Researcher: The target is the addiction module toxin RelE from Microbacteriaceae: MRVEFSEEADDKLDFYEQTDRQLYDAFFDVIDLIANDSSEVFLRRHYLRPPGAYAVEVVVRARSTNDVYYLFWEEEPGGVAFIKAVATTHTRLS

The starting minibinder is: MSELERRIVSALEAAVPFLHAMGVPFYEEIPEEMARNRSRIVRLVLEGREDEATELILSALSSAGVELTEDLRELVEDFVEMMQDVRDR

Predicted complex (target, then binder):
């Protein structure tokens, strides 16, 4: 599928590219799967109906499994995968 | 905080940026009101009291100034269901 980004997702990914490269890479690993193999169950199993988005857990290798991140995307007409948002909050709980 | 509780908190915190991306007006009070209610929301999810968790999240959003619509209620119900799935894994 062709991937497009909301302004918010684009801004957040640019921020992570500069401040947290491992997280940036993990988001793009998922985005690449959406582009190349979007039928994977884990990409589509949590659908948030209004206004519509798949919620995908993103795991950063070499980090605690307690730090879970999310990517939100929707399939649009014309073979487009629209990345609506990426979760921006890293929990600082010690 | 247990590993399960932290994962549920992470899912709950993802709702804030998602709501903003979906066109809900950003009010600075949203993170504050969600944080104020975080422990109760997580407890209700852990106890399987999903309707009460839904109403508490909606109450927190209303306190932050968000208009409660049927679409927002359905979205919050879906987030609570996602948090329940995190609990069950």
């Amino acid at each position: 599928m062709r991937v497009e980004f909301s302004e918010e997702a684009d801004d957040k990914l640019d921020f992570y590219e500069q401040t947290d490269r491992q997280l940036y890479d993990a988001f793009f690993d998922v985005i690449d799967l959406i582009a190349n193999d979007s039928s994977e169950v884990f990409l589509r199993r949590h659908y948030l109906r209004p206004p519509g988005a798949y919620a995908v857990e993103v795991v950063v290798r070499a980090r605690s499994t307690n730090d879970v991140y999310y990517l939100f995307w929707e399939e649009e007409p014309g073979g487009v995968a629209f990345i609506k948002a990426v979760a921006t909050t890293h929990t600082r709980l010690s | 905080m247990s590993e399960l509780e932290r994962r549920i908190v992470s899912a709950l915190e993802a709702a804030v940026p998602f709501l903003h991306a979906m066109g809900v007006p950003f009010y600075e009070e949203i993170p504050e009101e969600m944080a104020r209610n975080r422990s109760r929301i997580v407890r209700l999810v852990l106890e399987g009291r999903e309707d009460e968790a839904t109403e508490l999240i909606l109450s927190a959003l209303s306190s932050a100034g968000v208009e409660l619509t049927e679409d927002l209620r359905e979205l919050v119900e879906d987030f609570v269901e996602m948090m329940q799935d995190v609990r069950d894994r």

Modeller: The structures and binding changes are computed predictions of how each variant meets the target, not measurements.

Researcher: What does swapping the binder's Phe79 to Leu, in helix 4, do?

Modeller: The starting design has no reliable placement on RelE, so its contacts are unknown. Predicted affinity is about the same, and the start remains the running best. Leu79 only grazes target Leu48, probably too little to anchor anything.

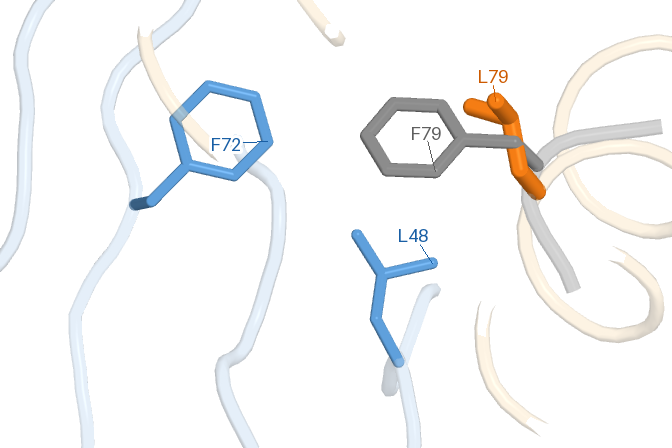
Phe79 to Leu near target Leu48 and Phe72, with the old side chain gray, the new one orange and target residues blue. These views use one predicted model apiece and draw its polar contacts as dashes; the text goes by what most predictions agree on, which may be fewer bonds.

Researcher: What about Ala14 to Leu in helix 1, Asp78 to Glu in helix 4 and Arg89 to Glu at the binder's tail?

Modeller: Together they are predicted to impair binding and are dropped. The placement stays uncertain, so no contact explains why.

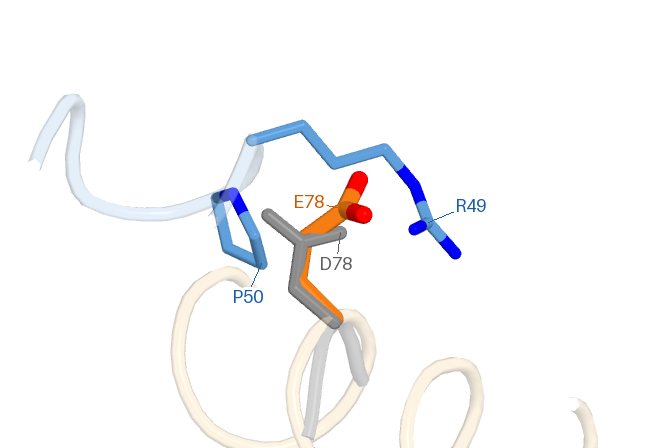
Asp78 to Glu near target Arg49 and Pro50, with the old binder laid onto the new pose.

Researcher: And Asp71 to Glu, in helix 4?

Modeller: Predicted binding hardly changes, so Asp stays. Glu71 rests against target Pro50, apparently to little effect.

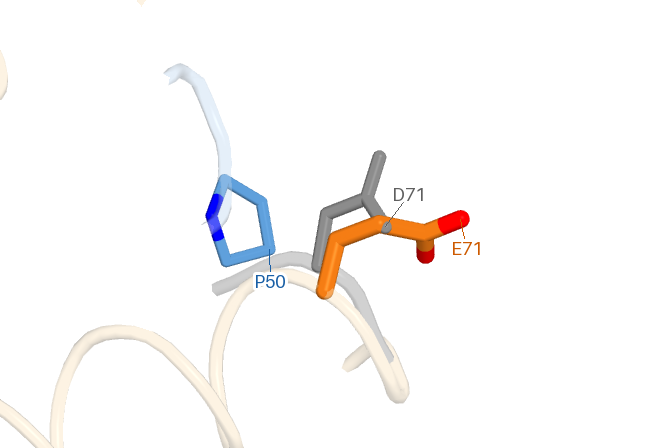
Asp71 to Glu beside target Pro50.

Researcher: How does Arg7 to His, in helix 1, fare?

Modeller: Predicted affinity is much the same, and the swap is not kept. The binder still has no settled position.

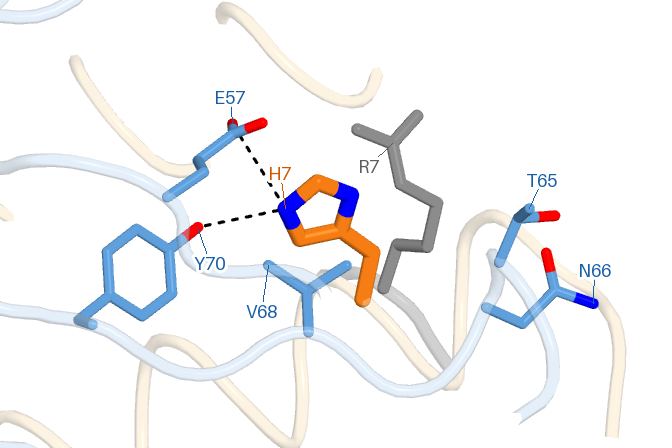
Arg7 to His near target Glu57, Asn66 and Val68.

Researcher: And Arg7 to Gln?

Modeller: This also leaves predicted binding about level and the placement unresolved. The start is still the running best.

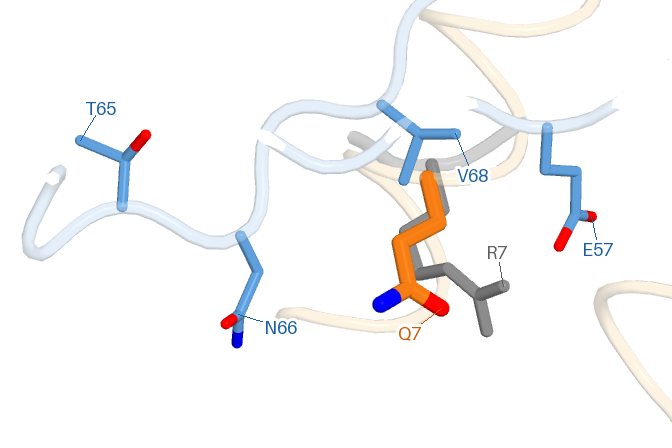
Arg7 to Gln near target Glu57, Asn66 and Val68.

Researcher: Suppose Glu74 to Leu and Asp78 to Tyr, in helix 4, come with Arg89 to Leu?

Modeller: That variant is predicted to bind more weakly and is set aside. Three charged side chains become more hydrophobic, but without a dependable structure the cause is unclear.

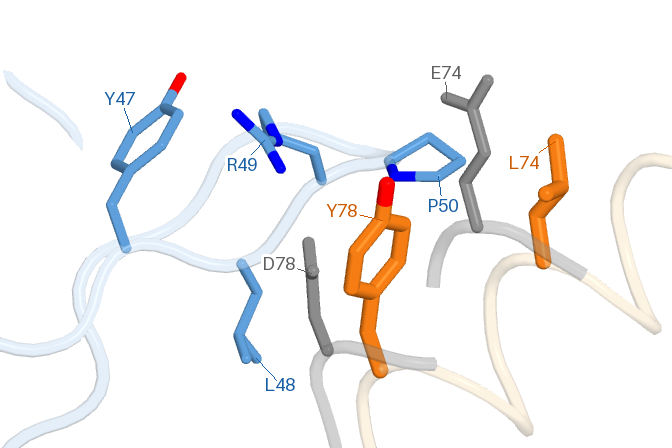
Asp78 to Tyr and Glu74 to Leu near target Tyr47, Leu48, Arg49 and Pro50.

Researcher: What happens with Pro17 to Glu, in helix 1?

Modeller: Predicted affinity is far higher, and this becomes the running best. The binder now has a defined position. Glu17 forms a salt bridge with target Lys12, lies against Ala87 and Thr91, and hydrogen bonds to the target backbone at Thr88, His90 and Thr91, plus the Thr91 side chain. Its carboxylate probably anchors this loop in a way proline cannot. Removing a proline may also steady the helix.

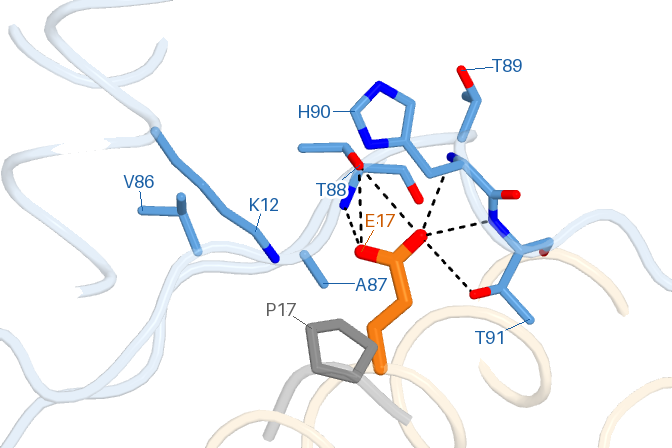
Pro17 to Glu with target Lys12, Ala87, Thr88, His90 and Thr91.

Researcher: Building on that, what about Pro31 to Ile, in helix 2?

Modeller: Pro31 only brushes target Leu93. The swap is predicted to improve binding and is carried forward. Ile31 sits against target Thr91 and Leu93, so a larger hydrophobic side chain probably covers this loop better. Binder Arg6 also gains a salt bridge with target Asp67, although Glu17 loses some contact with Thr91.

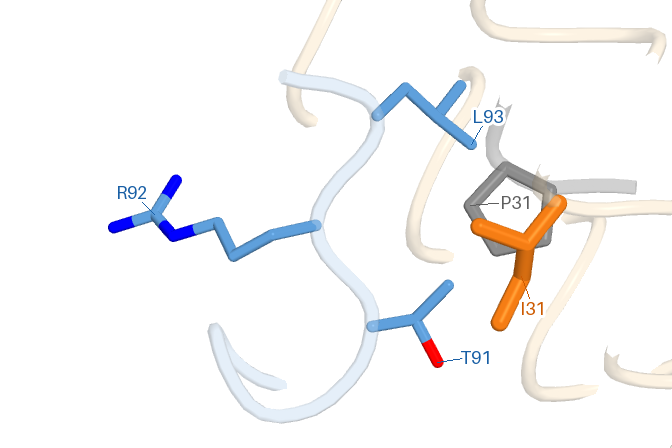
Pro31 to Ile beside target Thr91, Arg92 and Leu93.

Researcher: What of Phe18 to Tyr, Ala35 to Gly and Asp71 to Ser together?

Modeller: In helix 1, Phe18 touches target Leu48, Pro51, Ala53 and Phe72. Ala35, in helix 2, meets target Leu93, and Asp71 meets target Pro50. The variant is predicted to bind more tightly, so all three swaps enter the running best.

Tyr18 keeps the ring's contacts except Pro51, Gly35 just skims target Leu93 and Ser94, and Ser71 stays on Pro50. Binder Glu17 regains its hydrogen bond to the Thr91 backbone, while binder Glu74 and Leu75 leave Pro50. These shifts do not clearly explain the gain, and no single swap can take the credit.

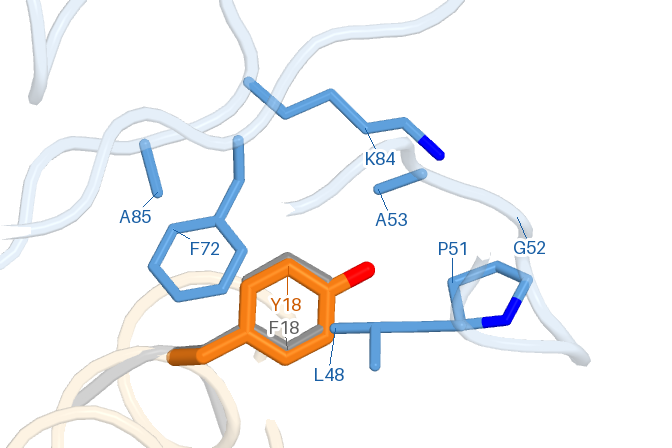
Phe18 to Tyr among target Leu48, Pro51, Ala53 and Phe72.

Researcher: How about Val86 to Glu, in helix 4?

Modeller: Val86 lies against target Val68. Predicted affinity is lower with Glu, so Val stays. Glu86 keeps that contact and hydrogen bonds to target Tyr70, but sits near target Glu57, where repulsion probably outweighs the new bond. Binder Glu17 also loses its hydrogen bonds to the target backbone at His90 and Thr91.

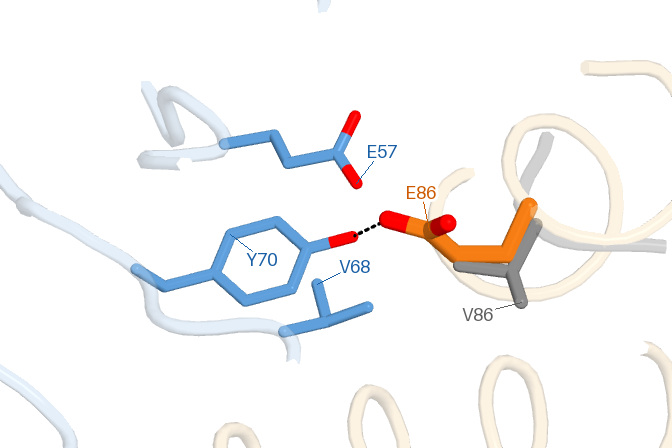
Val86 to Glu near target Glu57, Val68 and Tyr70.

Researcher: And Tyr18 to Leu with Ala21 to Arg and Ser71 to Trp?

Modeller: Tyr18 covers target Leu48, Ala53 and Phe72. Ala21, also in helix 1, lightly touches target Glu8 and Ala85, and Ser71 meets target Pro50. The combination is predicted to impair binding greatly and is discarded.

Leu18 retains only Phe72, and Trp71 stays on Pro50. Arg21 forms a salt bridge with Glu8 but approaches the target's positive Lys12. Binder Arg7 and Ser10 also lose contacts along target Asn66 to Val68. Lost aromatic packing and charge repulsion are plausible causes, but they cannot be separated.

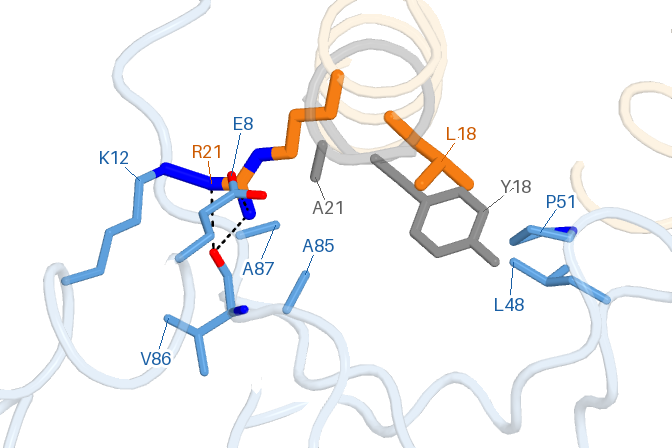
Tyr18 to Leu and Ala21 to Arg near target Glu8, Lys12, Leu48 and Ala85.

Researcher: What does Leu12 to Phe do in helix 1?

Modeller: Leu12 nestles against target Leu93. This variant is predicted to bind far more weakly, so Leu is retained. Phe12 makes no consistent target contact, and binder Ser10 loses its packing against target Asp67 and its hydrogen bond to the Val68 backbone. The bulkier ring may shift helix 1, and new packing elsewhere apparently does not compensate.

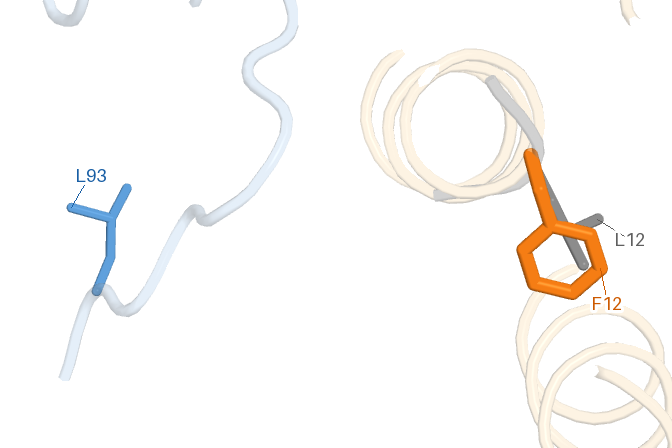
Leu12 to Phe near target Leu93.

Researcher: What about Asp78 to Phe, in helix 4?

Modeller: Asp78 touches target Leu48 and Arg49, holding Arg49 through both a salt bridge and a hydrogen bond to its backbone. Predicted affinity is much lower, and the swap is dropped. Phe78 contacts target His46, Tyr47, Leu48 and Ala55, but the bonds to Arg49 vanish, and binder Glu74 lets go of it too. Broader packing seems a poor substitute for those polar links.

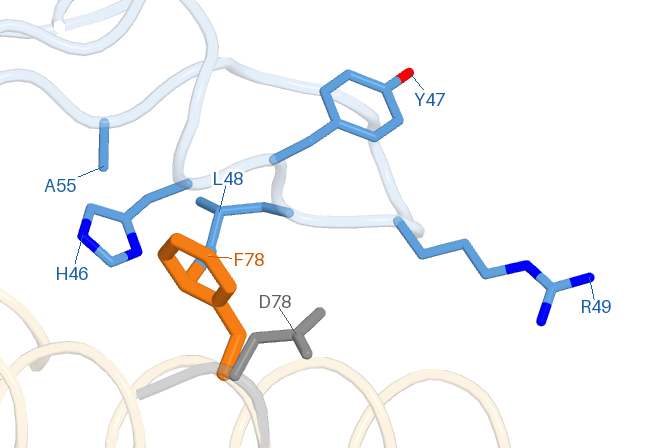
Asp78 to Phe among target His46, Tyr47, Leu48, Arg49 and Ala55.

Researcher: And Asp78 to Lys, starting from those same contacts?

Modeller: It is predicted to impair binding severely, so Asp stays. Lys78 touches only target Leu48, and its positive charge cannot pair with target Arg49. Both single swaps here suggest that the carboxylate is what matters.

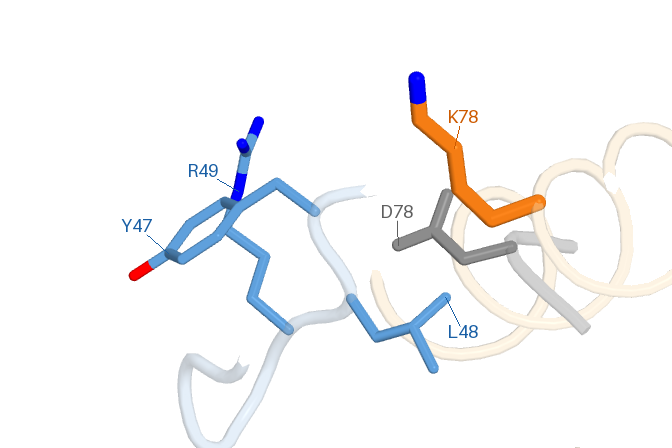
Asp78 to Lys beside target Tyr47, Leu48 and Arg49.

Researcher: How does Arg7 to Lys fare?

Modeller: In the running best, Arg7 forms a salt bridge with target Glu57 and lies along target Asn66 and Val68. Predicted binding is essentially unchanged, and Arg is kept. Lys7 preserves that packing without the salt bridge, which suggests this bridge contributes little.

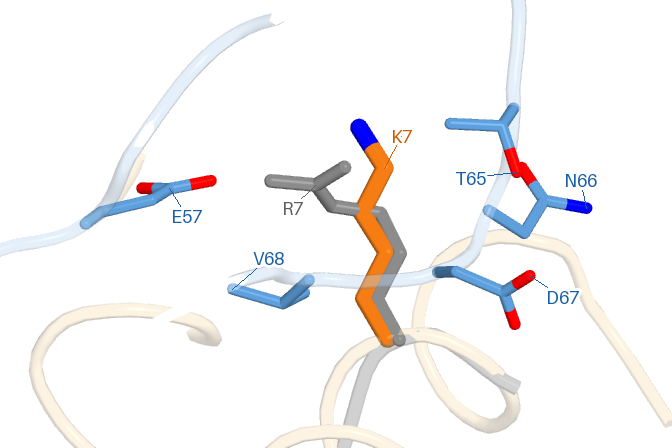
Arg7 to Lys near target Glu57, Asn66 and Val68.

Researcher: And Glu3 to His, early in helix 1?

Modeller: Glu3 rests on target Asn66. Predicted affinity barely moves, so the running best stands. His3 makes the same contact, which apparently does not need a negative charge.

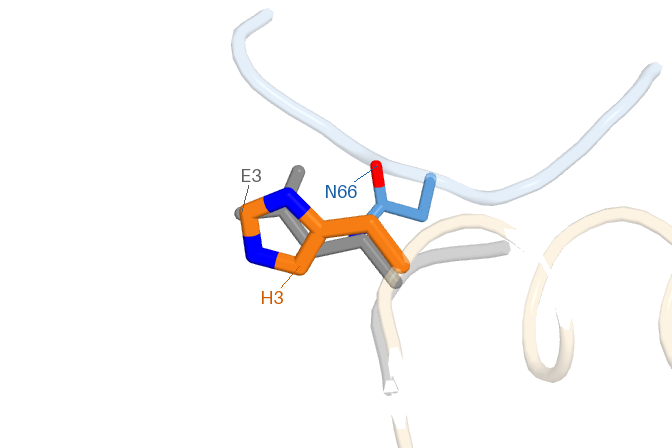
Glu3 to His beside target Asn66.

Researcher: Which design is best overall?

Modeller: The one carrying Pro17 to Glu, Phe18 to Tyr, Pro31 to Ile, Ala35 to Gly and Asp71 to Ser. It has a confidently modelled interface and is predicted to bind far more tightly than the start.

Its sequence is: MSELERRIVSALEAAVEYLHAMGVPFYEEIIEEMGRNRSRIVRLVLEGREDEATELILSALSSAGVELTESLRELVEDFVEMMQDVRDR

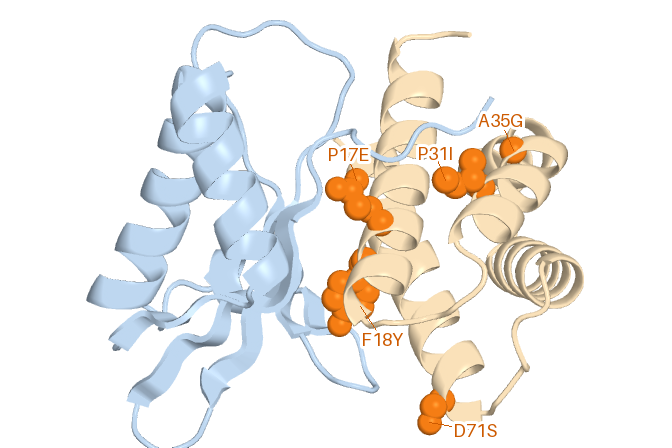
The final complex, with the target pale blue, the binder pale orange and side chains that differ from the start as orange spheres.

Researcher: What does this target want from a binder?

Modeller: The predictions favor two acidic anchors, each pairing with a positive target residue and hydrogen bonding to loop backbone. Binder Glu17 engages target Lys12, His90 and Thr91, and binder Asp78 engages target Arg49.

Around them, the predictions favor aliphatic side chains: binder Leu12 and Ile31 against target Leu93, and binder Val86 against target Val68. An aromatic ring at binder position 18 appears to suit target Leu48, Ala53 and Phe72, though no variant isolates it. Binder positions 3 and 7 look more tolerant, accepting His and Lys respectively.

The changes to avoid, going by these predictions, are a bulky ring at binder position 12, loss of the acid at 78, and a negative charge at 86 beside target Glu57.